How does a binder grip a surface that mixes oily side chains, charged groups and loops of exposed backbone? Any polar group it covers gives up water and needs a partner in return. That is the problem posed by the FKBP-type domain of Arabidopsis thaliana FKBP15-1, a peptidyl-prolyl cis-trans isomerase, paired here with a 124-residue nanobody.

Target sequence: GDKIKVHYRGKLTDGTVFDSSFERGDPIEFELGTGQVIPGWDQGLLGACVGEKRKLKIPSKLGYGDNGSPPKIPGGATLIFDTELVAVN

Starting nanobody: QVQLVETGGGLVQPGGSLRLSCAASGFTFRKYVMGWARQVPGKGLEWVSYIDMLDMAHYQSSVKGRFTISRDNAKSTVYLQMNSLKPEDTAVYYCARARLAREDGETTAVFEYWGQGTQVTVSS

All structures and binding effects described here are computed predictions, with no laboratory measurement behind them. Residues are numbered sequentially along each chain, without an antibody numbering scheme. Each variant is made from, and compared with, the working design, meaning the best so far.

## Variant 1: position 56

The starting nanobody has no reliably modelled position on the target, so its contacts are unknown. Does glutamine in place of Met56, in CDR2, make a better binder?

Result: No, it is predicted to be a poorer one. Its placement is also uncertain, though the loss may reflect a preference for a nonpolar side chain here.

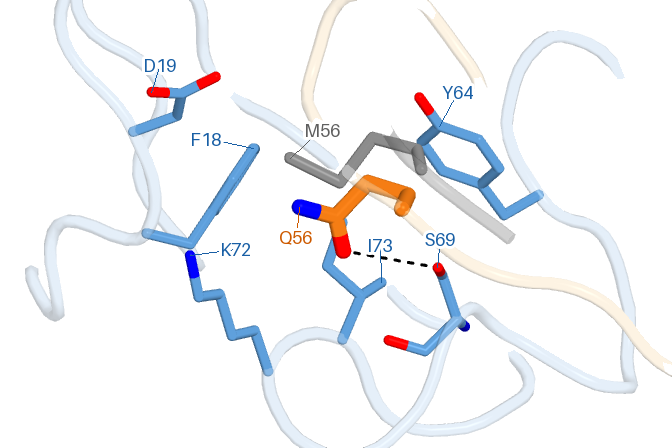
Glutamine (orange) in place of Met56 (gray), with target residues in blue, including Phe18, Tyr64 and Ile73. Dashes in these pictures mark polar contacts in a single prediction; a bond that most other predictions lack is treated as absent in the text.

## Variant 2: positions 32 and 105

Do histidine in place of Tyr32, in CDR1, and glutamine in place of Gly105, in CDR3, bring stronger binding?

Result: No, predicted binding roughly matches the working design, which stays unchanged. There is still no dependable interface to interpret.

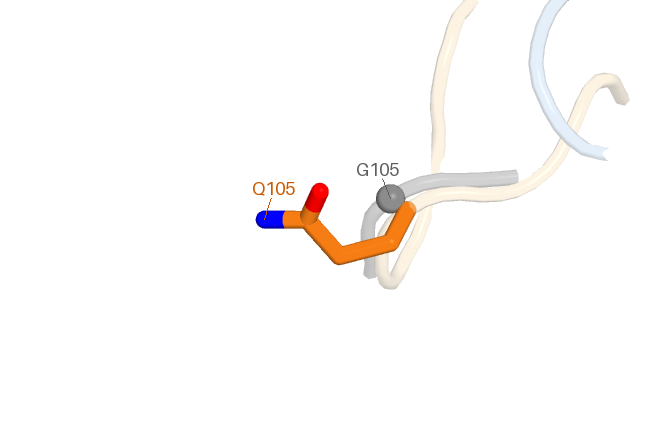
Glutamine in place of Gly105, with no target residue near enough to draw.

## Variant 3: position 105

Is arginine in place of Gly105 affinity-enhancing, affinity-reducing or neutral?

Result: Affinity-reducing, in the prediction. The edit adds bulk and positive charge, but without a reliable pose the cause remains open.

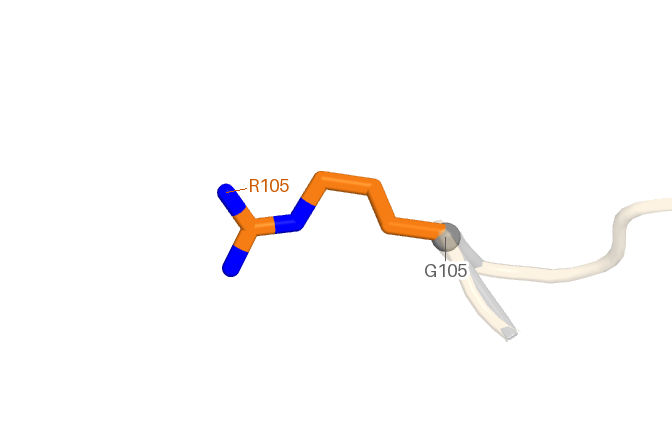
Arginine in place of Gly105, with no target residue within drawing range.

## Variant 4: position 58

True or false: glutamine in place of His58, a CDR2 residue whose contacts are likewise unknown, costs some binding.

Result: False; predicted binding improves, and the edit is carried forward. The nanobody now takes a definite position, with Gln58 resting against the target's Tyr64 and hydrogen bonding to the backbone of Tyr64 and Gly68. A flexible amide may reach those groups more easily than a histidine ring.

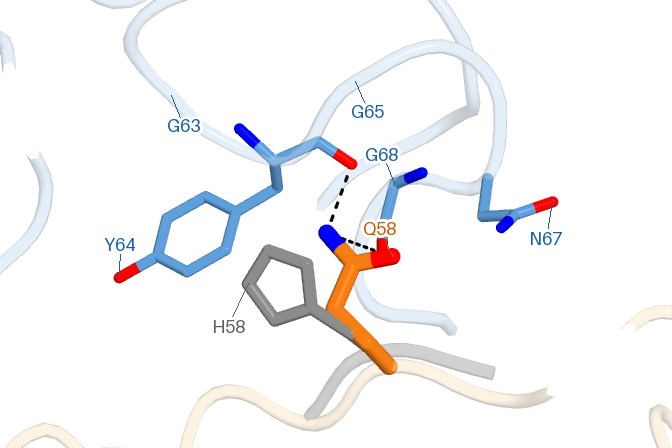
Glutamine in place of His58, beside target residues including Tyr64, Asn67 and Gly68.

## Variant 5: position 100

In CDR3, Leu100 lies against the target's Gly35, Val37 and Ile38, and its backbone hydrogen bonds to that of Gly35. Does tyrosine in place of Leu100 weaken binding?

Result: No, modelled binding becomes much stronger, and Tyr100 joins the working design. It keeps those contacts and reaches the target's Pro39. Aromatic rings sit well against proline, which may explain the gain, even as the binder's Gln58 loses its hydrogen bonds.

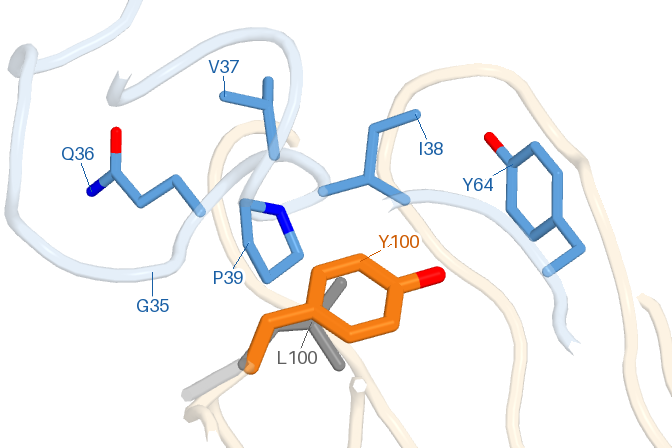
Tyrosine in place of Leu100, with target residues Gly35 through Pro39 and Tyr64.

## Variant 6: positions 32 and 56

Tyr32 only grazes the target's Gln36, while Met56 nestles among the target's Phe18, Asp19, Tyr64, Ser69 and Ile73. With isoleucine in place of Tyr32 and leucine in place of Met56, is binding better or worse?

Result: Worse; predicted binding drops. Ile32 still grazes Gln36, and Leu56 misses Phe18 and Asp19. With both edits made together, neither can take the blame alone.

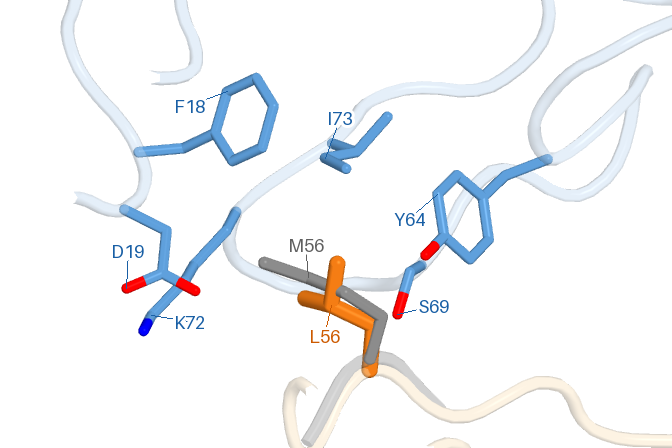
Leucine in place of Met56, among target residues including Phe18, Asp19 and Tyr64.

## Variant 7: position 99

Arg99, in CDR3, rests on the target's Gly35. Does threonine in place of Arg99 make a better binder?

Result: No, the model rates it a poorer one. Thr99 still meets Gly35, so the local contacts do not explain the drop.

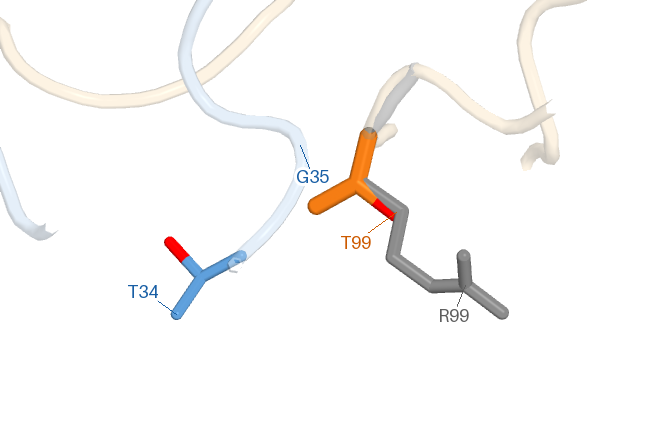
Threonine in place of Arg99, beside the target's Thr34 and Gly35.

## Variant 8: position 56

Met56 occupies the target pocket formed by Phe18, Asp19, Tyr64, Ser69 and Ile73. Does glutamate in place of Met56 bring stronger binding?

Result: No, computed binding weakens sharply, and the nanobody can no longer be placed with confidence. A negative charge is probably costly to bury among nonpolar side chains, particularly near Asp19.

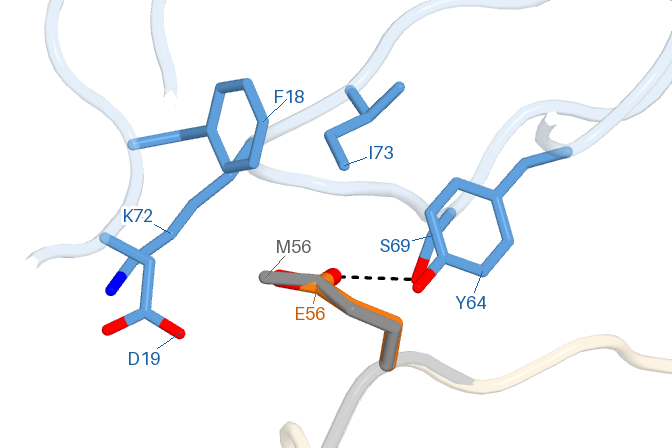
Glutamate in place of Met56, with target residues including Phe18, Asp19 and Ile73.

## Variant 9: position 99

How should asparagine in place of Arg99, the residue touching the target's Gly35, be classed: affinity-enhancing, affinity-reducing or neutral?

Result: Predicted to be affinity-reducing. Like threonine, asparagine keeps the Gly35 contact. Arginine's length or charge may matter, but the contacts do not show how.

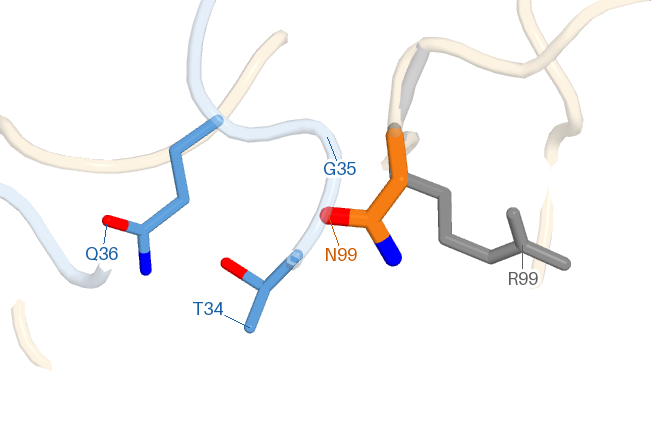
Asparagine in place of Arg99, near the target's Thr34, Gly35 and Gln36.

## Variant 10: position 107

Thr107, in CDR3, touches the target's Pro39, pairs backbone to backbone with Lys61, and hydrogen bonds through its side chain to the backbone of Lys61 and Gly63. True or false: arginine in place of Thr107 costs binding.

Result: True, some predicted binding is lost. Arg107 merely brushes Lys61, and the binder's Arg102 and Glu106 lose contacts too. A short hydroxyl side chain seems to fit where a long one cannot.

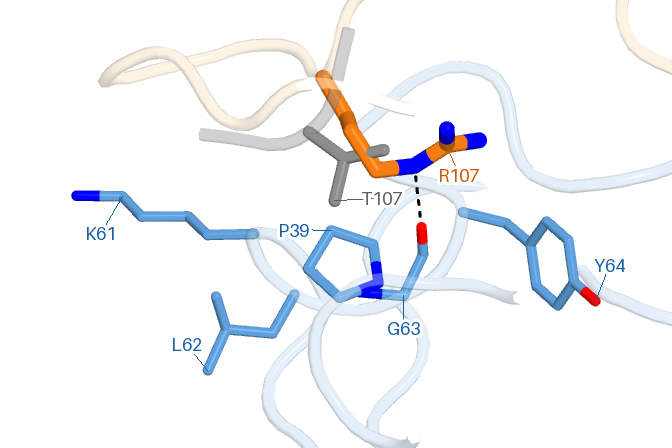
Arginine in place of Thr107, with target residues including Pro39, Lys61 and Gly63.

## Variant 11: position 58

In the working design, Gln58 only skims the target's Tyr64, Asn67 and Gly68. Does phenylalanine in place of Gln58 weaken binding?

Result: Yes, the predicted loss is large. Phe58 lies against Tyr64, but its ring offers the loop backbone no hydrogen bond. That may be the cost, although glutamine's own bonds come and go between models.

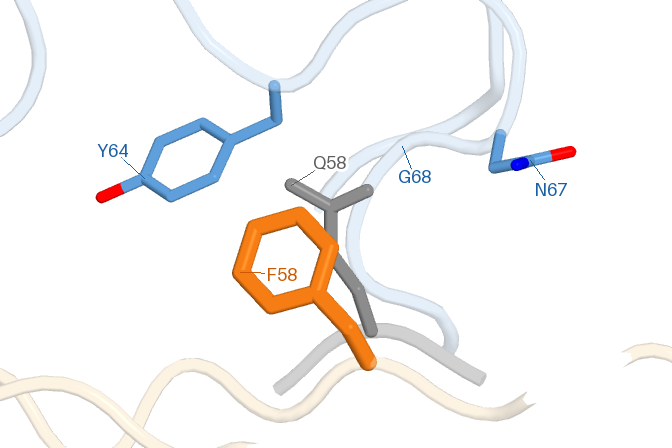
Phenylalanine in place of Gln58, beside the target's Tyr64, Asn67 and Gly68.

## Variant 12: position 100

Tyr100 covers the target's Gly35, Val37, Ile38 and Pro39. Does the nanobody bind better or worse with glycine in place of Tyr100?

Result: Far worse in the prediction, with no trustworthy pose left. Removing the ring probably strips away an anchor, and glycine may also loosen CDR3.

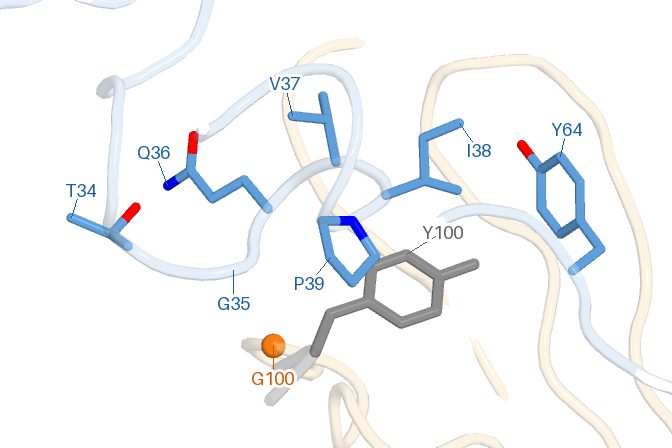
Glycine in place of Tyr100, with target residues Thr34 through Pro39 and Tyr64.

## Variant 13: positions 31 and 100

Lys31, in CDR1, forms a salt bridge with the target's Glu29 close to the target's Lys3, while Tyr100 spans the stretch from Gly35 to Pro39. Do tyrosine in place of Lys31 and leucine in place of Tyr100 make a better binder?

Result: No, a much poorer one is predicted. Tyr31 hydrogen bonds to Glu29, and Leu100 keeps the backbone bond to Gly35 but packs against Ile38 alone. Variant 5 points to the lost Tyr100 ring as the likely cause; the effect of Tyr31 itself is unresolved.

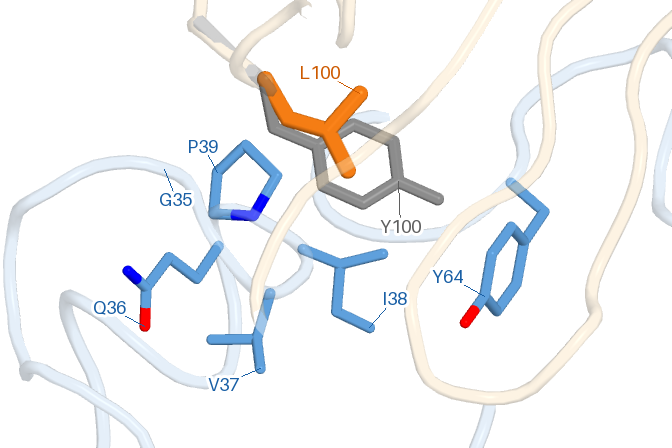
Leucine in place of Tyr100, with target residues including Gly35, Ile38 and Pro39.

## Variant 14: position 31

Lys31 sits near both an opposite charge, the target's Glu29, and a like charge, the target's Lys3. Does serine in place of Lys31 bring stronger binding?

Result: Yes, stronger binding is predicted, and Ser31 is kept. It hydrogen bonds to the backbone of Glu29, and the binder's Gln58 regains its bond to the target's Tyr64. Relief from repulsion by Lys3 may help outweigh the lost salt bridge.

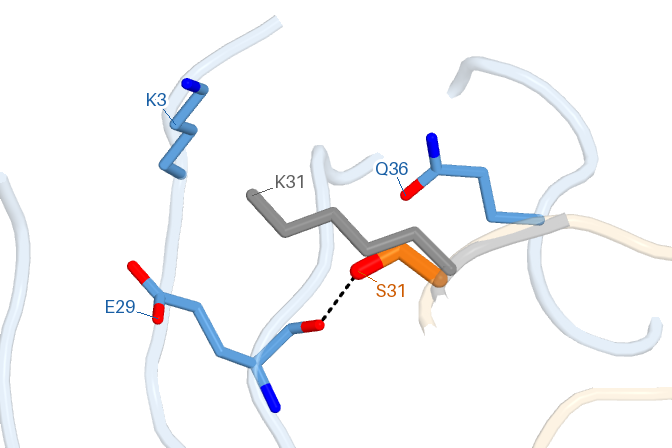
Serine in place of Lys31, with the target's Lys3, Glu29 and Gln36.

## Variant 15: positions 56 and 102

Met56 now contacts the target's Phe18, Tyr64, Ser69 and Ile73, and Arg102, in CDR3, lies on the target's Pro39 and Leu62. Together, are phenylalanine in place of Met56 and isoleucine in place of Arg102 affinity-enhancing, affinity-reducing or neutral?

Result: Affinity-enhancing, as modelled, and both are carried forward. Phe56 additionally reaches the target's Asp19 and Lys72, while Ile102 keeps arginine's partners. A fuller pocket or a better nonpolar match at 102 could be responsible.

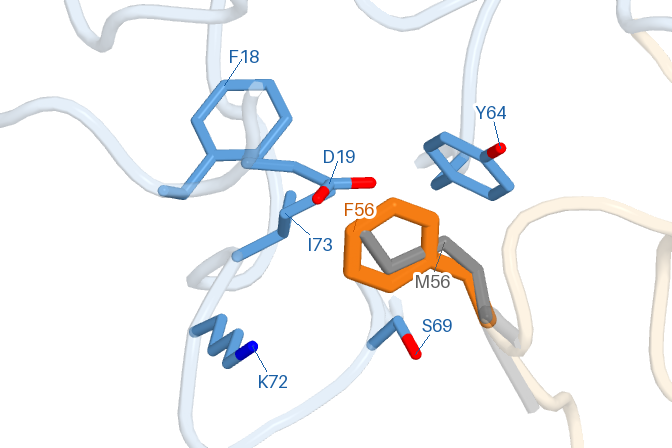
Phenylalanine in place of Met56, among target residues including Phe18, Asp19 and Lys72.

## Variant 16: position 56

Phe56 touches the target's Phe18, Asp19, Tyr64, Ser69, Lys72 and Ile73. Does leucine in place of Phe56 weaken binding?

Result: No, predicted binding looks about the same, and the working design keeps Phe56. Leucine gives up Phe18 and Asp19, so those contacts appear dispensable here. This hints that Ile102 contributes to the gain in variant 15, and Ile32 to the loss in variant 6, though neither is tested alone.

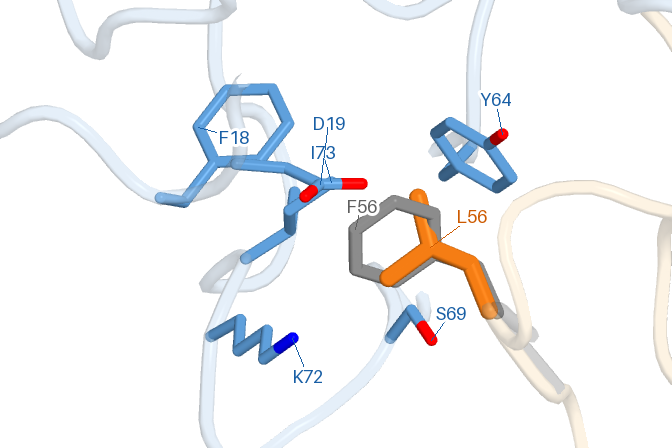
Leucine in place of Phe56, among target residues including Tyr64, Lys72 and Ile73.

## What this target wants

The best design overall is variant 15, which differs from the start by Ser31, Phe56, Gln58, Tyr100 and Ile102. It has a confidently modelled interface and is predicted to bind far better than the starting nanobody.

Final sequence: QVQLVETGGGLVQPGGSLRLSCAASGFTFRSYVMGWARQVPGKGLEWVSYIDMLDFAQYQSSVKGRFTISRDNAKSTVYLQMNSLKPEDTAVYYCARARYAIEDGETTAVFEYWGQGTQVTVSS

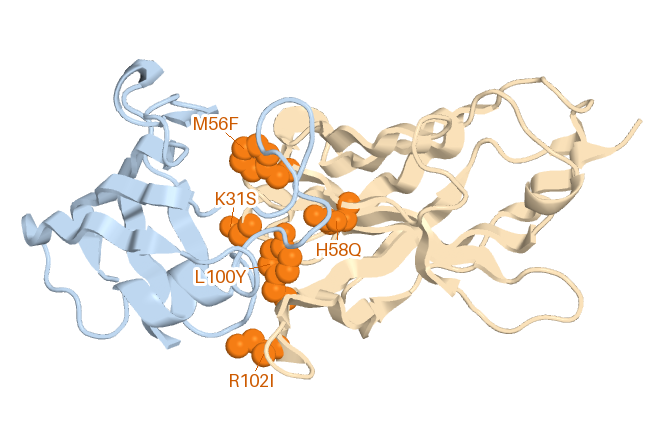
The final complex, with the target pale blue, the binder pale orange and side chains that differ from the start as orange spheres.

The predictions favor tyrosine at binder position 100, laid over the target's Gly35 to Pro39, and a nonpolar side chain at 56, against the target's Tyr64 and Ile73. Phenylalanine and leucine serve about equally there when 102 is isoleucine. The binder's Met53 and Leu54 add packing around the target's Ile28, but are never varied.

Around that core, the predictions favor neutral polar side chains that hydrogen bond to target backbone: serine at 31, glutamine at 58 and threonine at 107. They also prefer arginine at 99 to threonine or asparagine. They count against glutamine and especially glutamate at 56, histidine and especially phenylalanine at 58, leucine or glycine at 100, arginine at 105 or 107, and lysine at 31, close to the target's own Lys3.